# Editing a minibinder against a minor tail protein

The target is a minor tail protein, or possibly one domain of it: MQYELSLAARKFVNDLLVNEFPVRYPVAWENAAFTPPADGSIWLKYDYTEADTVTYGLSRKCKYYVGMVQISVFFSPGTGIDRPRQIANKLAESIIDGTMLDSGTIYESGFVNPVIKSKSGWFIPVRFYVRLD

The starting binder has 64 residues: EEIPYFPLQLEENFFQFPFRFPLLGRTYKGDFVVKGTEEEAEEFLERFLRFLAAFVEEEERRSQ

Structure prediction before any mutation:
Amino acid sequence: MQYELSLAARKFVNDLLVNEFPVRYPVAWENAAFTPPADGSIWLKYDYTEADTVTYGLSRKCKYYVGMVQISVFFSPGTGIDRPRQIANKLAESIIDGTMLDSGTIYESGFVNPVIKSKSGWFIPVRFYVRLD
Amino acid sequence: EEIPYFPLQLEENFFQFPFRFPLLGRTYKGDFVVKGTEEEAEEFLERFLRFLAAFVEEEERRSQ
Repeated sequence: MQYELSLAARKFVNDLLVNEFPVRYPVAWENAAFTPPADGSIWLKYDYTEADTVTYGLSRKCKYYVGMVQISVFFSPGTGIDRPRQIANKLAESIIDGTMLDSGTIYESGFVNPVIKSKSGWFIPVRFYVRLD
Repeated sequence: EEIPYFPLQLEENFFQFPFRFPLLGRTYKGDFVVKGTEEEAEEFLERFLRFLAAFVEEEERRSQ
């Protein structure tokens, strides 16, 4: 169930990137060999995480928020932010709540989060939530 | 009642903990971006989210 949901979410993101984007950005998929572009060009990172649910409140139905996907738009410091923001916005706009996955559904539309500065580069997180009833 | 969070490891000793909660008909979203061990970060975050959950309950009660 969770395994099937994670596979469906990854497939959805891969299909989105292949079908809706004219440029093929390198993607760091989970636990796959990846080397960021040496020229500092834009690359993406895919992460899937399950809710930490042991401490869920009784009044909240944690089964509605089973997984979260983060697509991180990485760029080099000093190379501008407009292009990374355009990519992040297009991702978020293309991820629509209610969309049926191979297993489960997108529960909340994609949304863009503030830039985070890390050792691997600066990045803009795009997140969405998926569930399987 | 507690607010769930979604742990993500960015790098060694560098974590994100997105979370979300409802309050008075709205959904609020937050993110902890923490440098440190996962254990230390989660201990602090869980205590904070318990406080936040209690605050949400009180605000919901007071609005009725």

The site is mostly β-strand. It includes the target's run from T49 to Y56, a stretch around V66 and M68, the aromatics Y107, F111 and Y129, the charged E108 and R127, and a segment from I116 to K119.

Every structure here, like every gain, loss or tie, is a computed estimate rather than a measurement. Each design edits the incumbent, the best binder so far. Initially that is the starting sequence, which has no reliable placement on the target. Below, residues belong to the binder unless marked as the target's.

## E2A + R20H + T27H

These edits fall in the first, third and fourth strands, where the old residues have no dependable contacts. What comes of trading two charges and a threonine for alanine and histidines?

Prediction: Binding is about the same, and the starting sequence stays. In the variant, A2 rests on target T53, while H20 hydrogen-bonds to target E108 and touches target Y129. H27 finds no lasting partner.

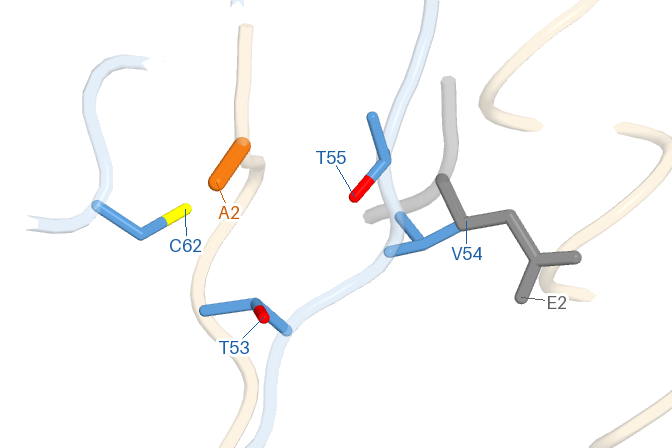
E2A near target T53, V54 and T55, with the old binder overlaid on the new pose; the old side chain is gray, the new one orange and target residues blue. In every panel, a dashed line is a polar contact in that particular model; the description keeps to bonds found in a majority of the models.

## E2I + E11Y

Neither glutamate, one in the first strand and one in the second, has an established partner. How do more hydrophobic side chains fare?

Prediction: This is a poorer predicted binder, and it is dropped. It cannot be placed reliably either, so contacts offer no explanation.

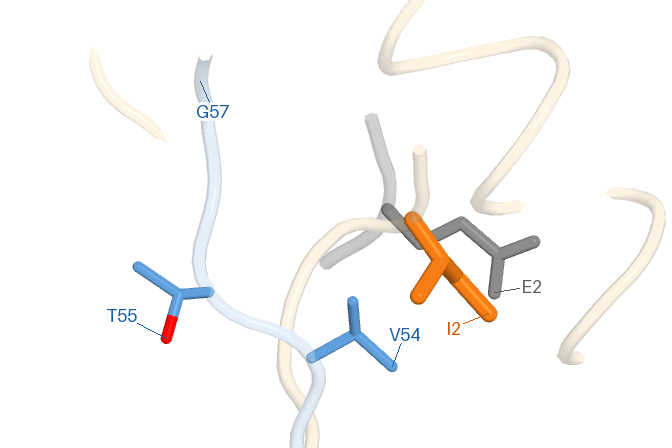
E2I beside target V54, T55 and G57.

## E1R + Q9G + L10G

This design reverses the first residue's charge and strips two second-strand side chains, all without known contacts. Does binding shift?

Prediction: The edits are predicted to diminish binding and are discarded. The placement remains uncertain. Consecutive glycines may loosen the strand, though that is only an inference from general chemistry.

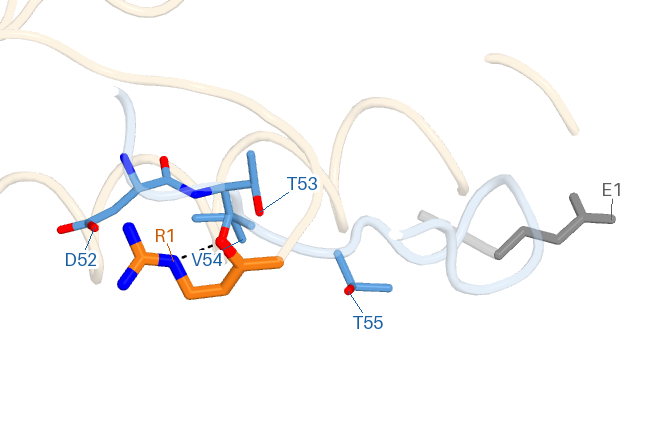
E1R near target D52 through T55, with the old binder overlaid on the new pose.

## P4H

P4 sits in the first strand, with no contact that can be trusted. What does histidine do here?

Prediction: The design is predicted to bind more tightly and becomes the incumbent. The binder now has a defined position, with H4 against target A51, T53 and V66. Proline lacks a backbone NH and fits poorly in strands, so its removal plausibly helps this strand pair with the target's. The histidine ring may contribute too.

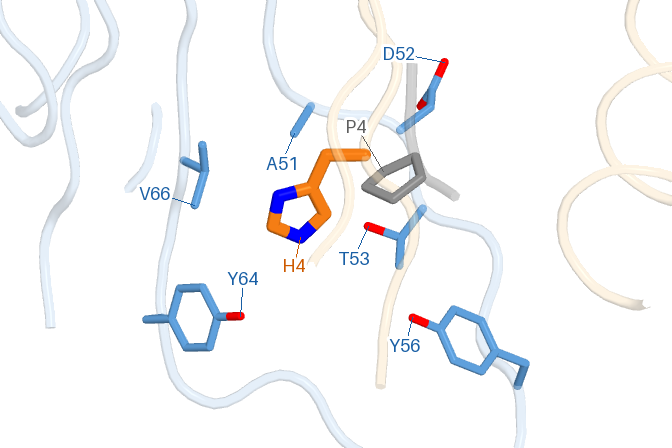
P4H among target A51, T53, Y64 and V66.

## I3H + E11R + R20K

I3 pairs its backbone with target V54 and leans on target Y56. E11 touches target S118 and K119, hydrogen-bonding to the latter's backbone. R20 lies against target Y107 and Y129 and forms a salt bridge with target E108. What if all three change?

Prediction: Binding is predicted to be far weaker, so the incumbent stays. The binder no longer settles into a clear position. Losing the hydrophobic I3 or bringing a positive charge near target K119 could be responsible, but the edits are not separated.

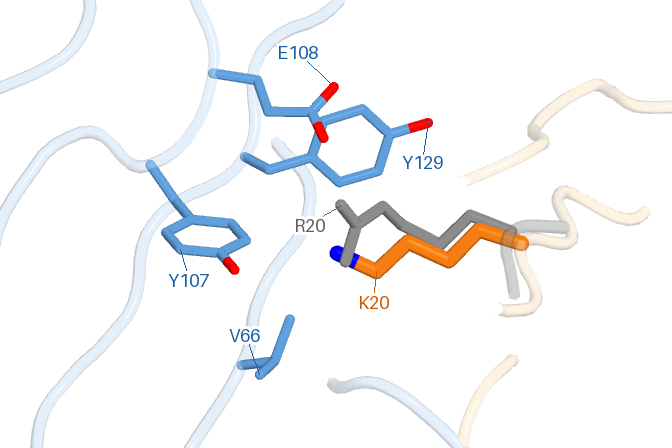
R20K near target Y107, E108 and Y129, with the variant overlaid on the earlier design's pose.

## E1R + R20M

E1 touches target Y56 and bonds to it backbone to backbone. R20 spans target Y107, E108 and Y129. What follows from reversing one charge and removing the other?

Prediction: Predicted binding is essentially unchanged, and neither edit is kept. R1 preserves the old contacts, and M20 still lies on both tyrosines. Elsewhere, H4 trades packing for a hydrogen bond with target T53, and Q16 switches from target Q70 to R127. The salt bridge at position 20 appears dispensable.

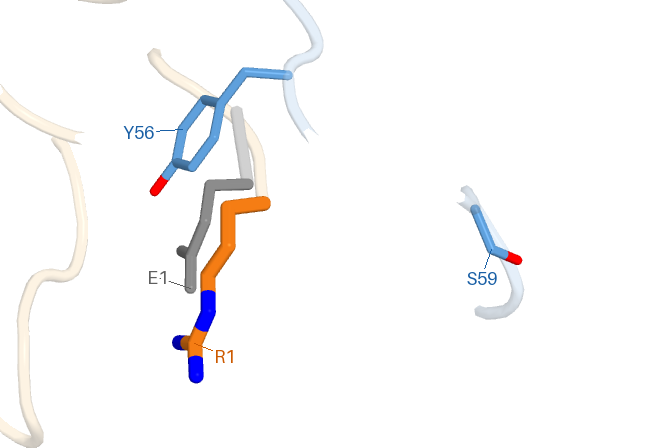
E1R beside target Y56 and S59.

## E1G + R20M + E46R

E1 again starts on target Y56, and R20 on target Y107, E108 and Y129. E46, in the helix, has no regular target partner. How does this combination compare?

Prediction: It is a better predicted binder, and all three edits carry forward. G1 keeps the backbone bond, M20 keeps the tyrosines, and R46 makes no stable contact. L10 now reaches target I116, and H4 hydrogen-bonds to target T53, though P22 and E57 lose hydrogen bonds. R20M was also in the preceding tie, which suggests a role for the other edits without isolating either.

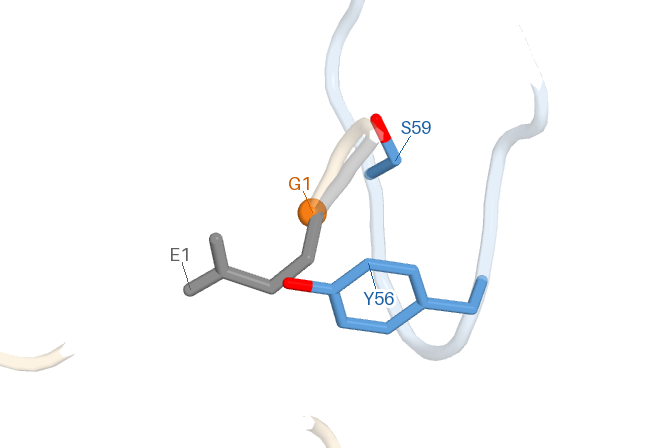
E1G beside target Y56 and S59.

## Y5H + F6K

Y5 pairs its backbone with target D52 and lies along target D52 to V54. F6 nestles among target T49 to A51, V66 to M68, and Y129. What happens with more polar residues in this part of the first strand?

Prediction: The design is predicted to bind much more weakly and is set aside. Its placement becomes unreliable. A charged lysine probably suits the largely nonpolar surroundings of F6 badly, although Y5H may share the blame.

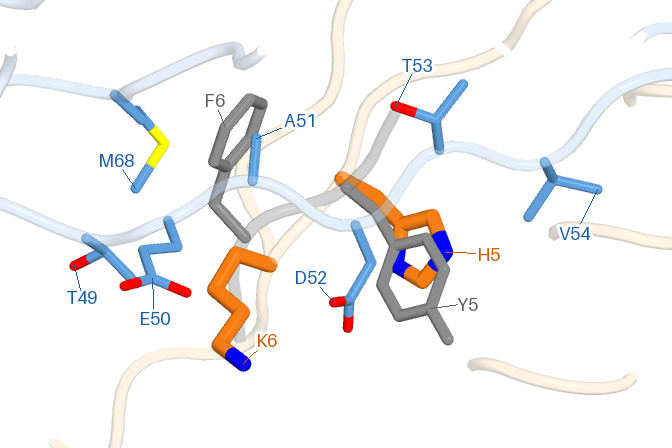
F6K and Y5H with target T49 through V54 and M68.

## E11K + K29S + E57H

E11 meets target S118 and K119. K29, in the fourth strand, forms a salt bridge with target E108 and touches target F111, while the helix's E57 rests on target Y56. Where does replacing these charged residues lead?

Prediction: The result is a poorer predicted binder, and the incumbent holds. H57 stays on target Y56, but K11 and S29 both disengage. Repulsion from target K119 and a serine too short to reach target F111 are both plausible causes.

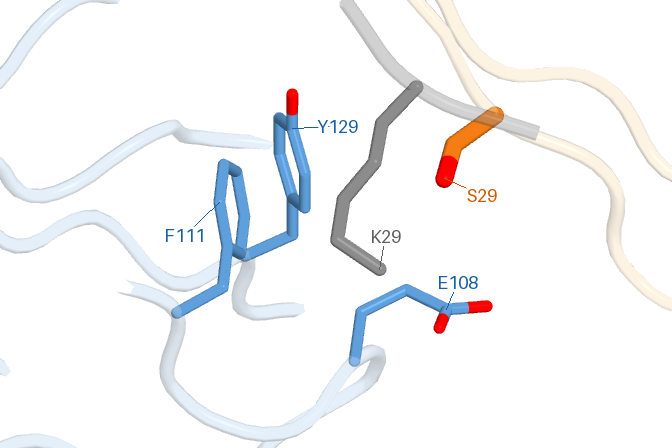
K29S near target E108, F111 and Y129.

## L8Q + E11D

In the second strand, L8 touches target T49, and E11 holds the backbone of target K119. What do an amide and a shorter acid bring?

Prediction: Together they are predicted to boost binding, and both are kept. Q8 hydrogen-bonds to target T49, while D11 retains the glutamate's contacts. The new polar bond may help, as may aspartate's lower flexibility.

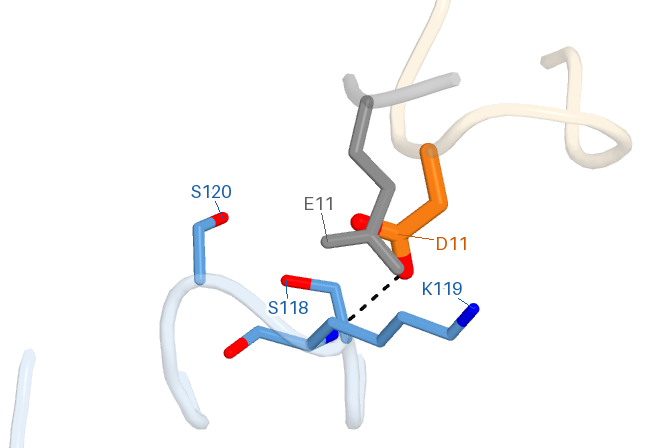
E11D beside target S118, K119 and S120.

## E2N + L49F

E2 lies against target T53, T55 and Y64, hydrogen-bonding to the tyrosine. L49, in the helix, meets target V54. How do a neutral amide and an aromatic ring compare?

Prediction: This design is predicted to bind more weakly and is not kept. N2 hydrogen-bonds to target T55 and Y64 but no longer packs against them, and F49 only grazes target V54. Looser packing at either position could explain the loss.

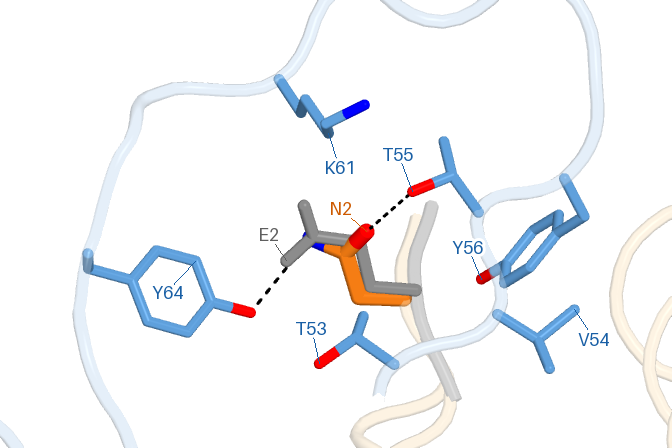
E2N among target T53, T55 and Y64.

## F6S + E60Y

F6 fills the patch around target T49, A51, M68 and Y129, whereas the helix's E60 just brushes target Y56. What if the strand gives up a ring and the helix gains one?

Prediction: The pair is predicted to diminish binding sharply and is rejected. S6 reaches only target T49 and M68, while Y60 settles against target Y56. Both designs that replace F6 fare very badly, which points to its ring as an anchor, though neither changes it alone.

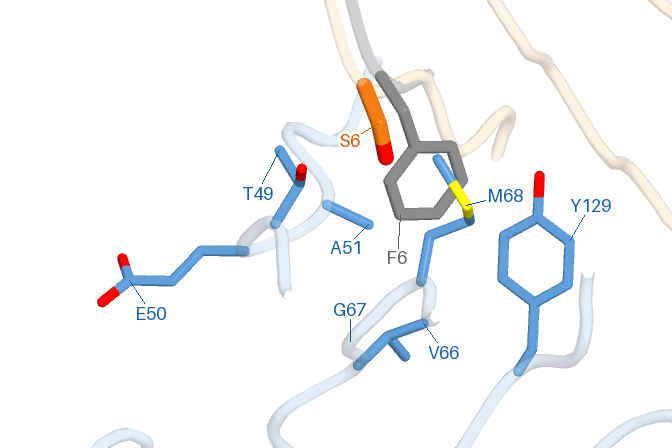
F6S among target T49, A51, M68 and Y129.

## L10I + K29R + E57L

L10 touches target I116, and E57 touches target Y56. K29 pairs with target E108 and lies on target F111 and Y129. What is the effect of two conservative swaps and a new leucine?

Prediction: The design is predicted to bind more tightly and takes over as incumbent. I10 stays on target I116, and L57 covers target Y56 and G57. R29 keeps only target F111, so this salt bridge also seems optional. Leucine may suit the tyrosine ring better than glutamate does, but its share is unknown.

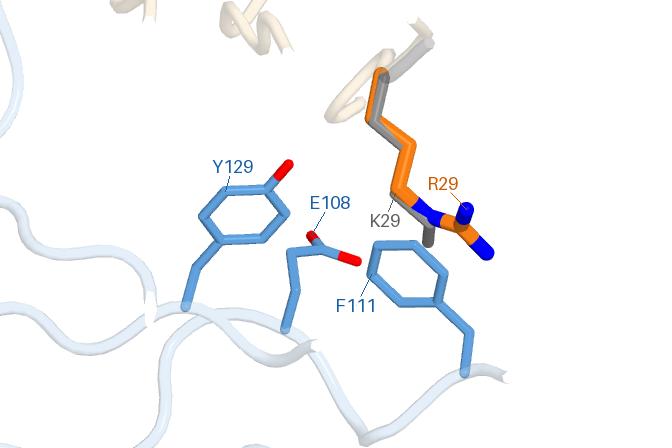
K29R near target E108, F111 and Y129.

## G1V + V56Y

G1 bonds to the backbone of target Y56, and the binder's helix presses V56 against that same residue. How do larger side chains fare around it?

Prediction: They make a poorer predicted binder, leaving the incumbent in place. V1 adds contact with the target tyrosine, but the binder's new Y56 has no consistent partner, and L57 and E60 lose their hold. The bulkier residues may push the helix away.

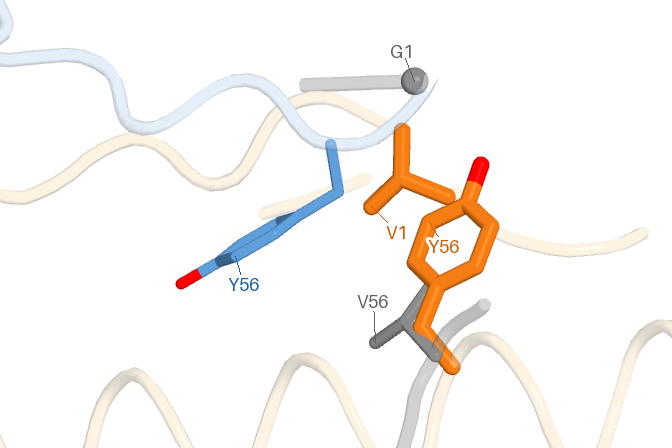
G1V and V56Y around target Y56.

## F14Y + Q16H

In the third strand, F14 rests on target I116, and Q16 hydrogen-bonds to target R127. What changes with an added hydroxyl and an imidazole ring?

Prediction: The edits are predicted to boost binding, and both carry forward. Y14 and H16 each lie against target I116, while Q8 leaves target T49 to hydrogen-bond with target Q70 and R127. Fuller coverage of the isoleucine and the rearranged polar bonds are both possible reasons.

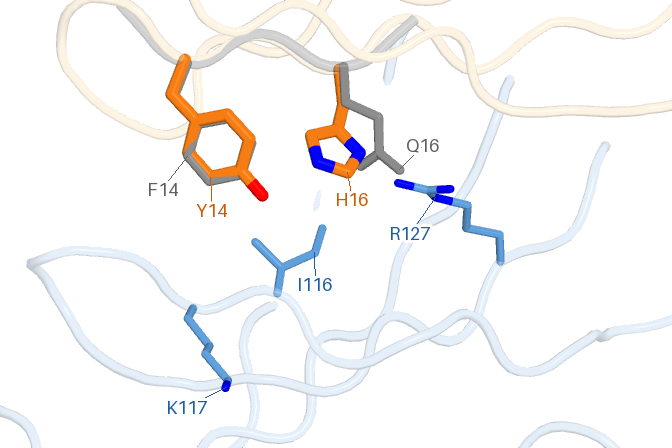
Q16H and F14Y near target I116, K117 and R127.

## D11K + M20L

D11 sits against target S118 and K119, bonding to the latter's backbone, and M20 lies on target Y107 and Y129. What does a charge reversal do alongside a hydrophobic swap?

Prediction: This is a far poorer predicted binder, and it is dropped. L20 keeps both tyrosines, but K11 abandons the old contacts for the backbone of target K117. Q8 loses target R127, and H16 loses target I116. The reversal is the likelier cause, since every design with a positive residue at 11 has lost ground, though always with other edits present.

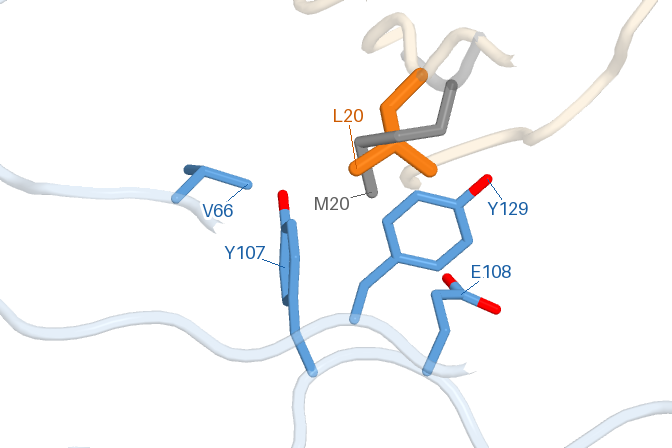
M20L near target V66, Y107 and Y129.

## M20V + R29V

M20 touches target Y107 and Y129, and R29 now touches target F111 and Y129. How does compact valine compare with these long side chains?

Prediction: Predicted binding holds about level, so the incumbent remains. Both valines keep the same aromatic partners, suggesting that nonpolar contact matters more here than length or charge.

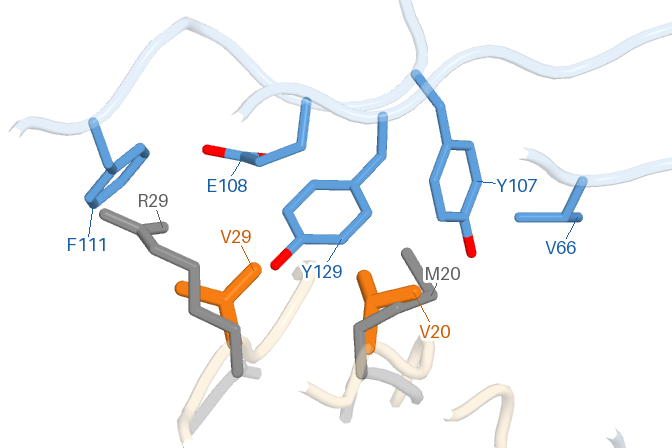
R29V and M20V with target Y107, F111 and Y129.

## The best design

The overall best is the design that adds F14Y + Q16H. It is a far better predicted binder than the start, with a confidently modelled interface, and carries E1G + P4H + L8Q + L10I + E11D + F14Y + Q16H + R20M + K29R + E46R + E57L.

Its sequence is: GEIHYFPQQIDENYFHFPFMFPLLGRTYRGDFVVKGTEEEAEEFLRRFLRFLAAFVLEEERRSQ

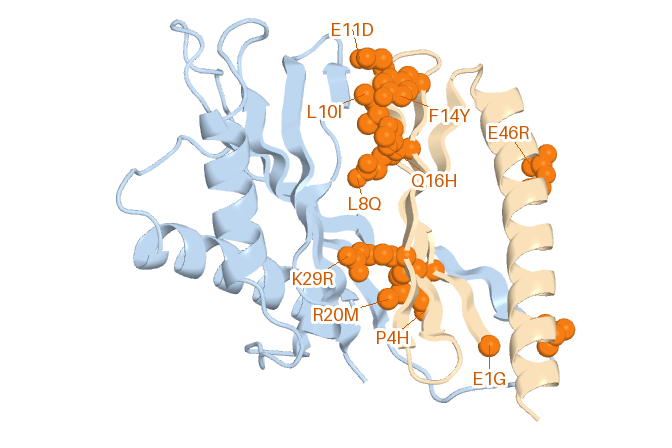
The final complex, with the target pale blue, the binder pale orange and side chains that differ from the start as orange spheres.

## What this target wants

The predictions favor a first strand that pairs with the target's, through backbone bonds from binder positions 1, 3 and 5 to target Y56, V54 and D52. They prefer histidine to proline at 4, the only edit tested alone, and appear to want a large hydrophobic ring at 6, beside target M68 and Y129.

In the second and third strands, they favor a hydrogen-bonding amide at 8, isoleucine at 10 and rings at 14 and 16 around target I116, and an acid at 11 beside target K119. Positions 20 and 29 seem to need enough nonpolar surface to reach the target's aromatics, with no salt bridge to target E108 required. The helix contributes aliphatic side chains: L49 on target V54, and A53, V56 and L57 on target Y56.

The choices to avoid, mostly inferred from combined edits, are proline at 4, paired glycines at 9 and 10, a small or charged residue at 6, a positive charge at 11, and aromatic bulk at binder positions 49 and 56.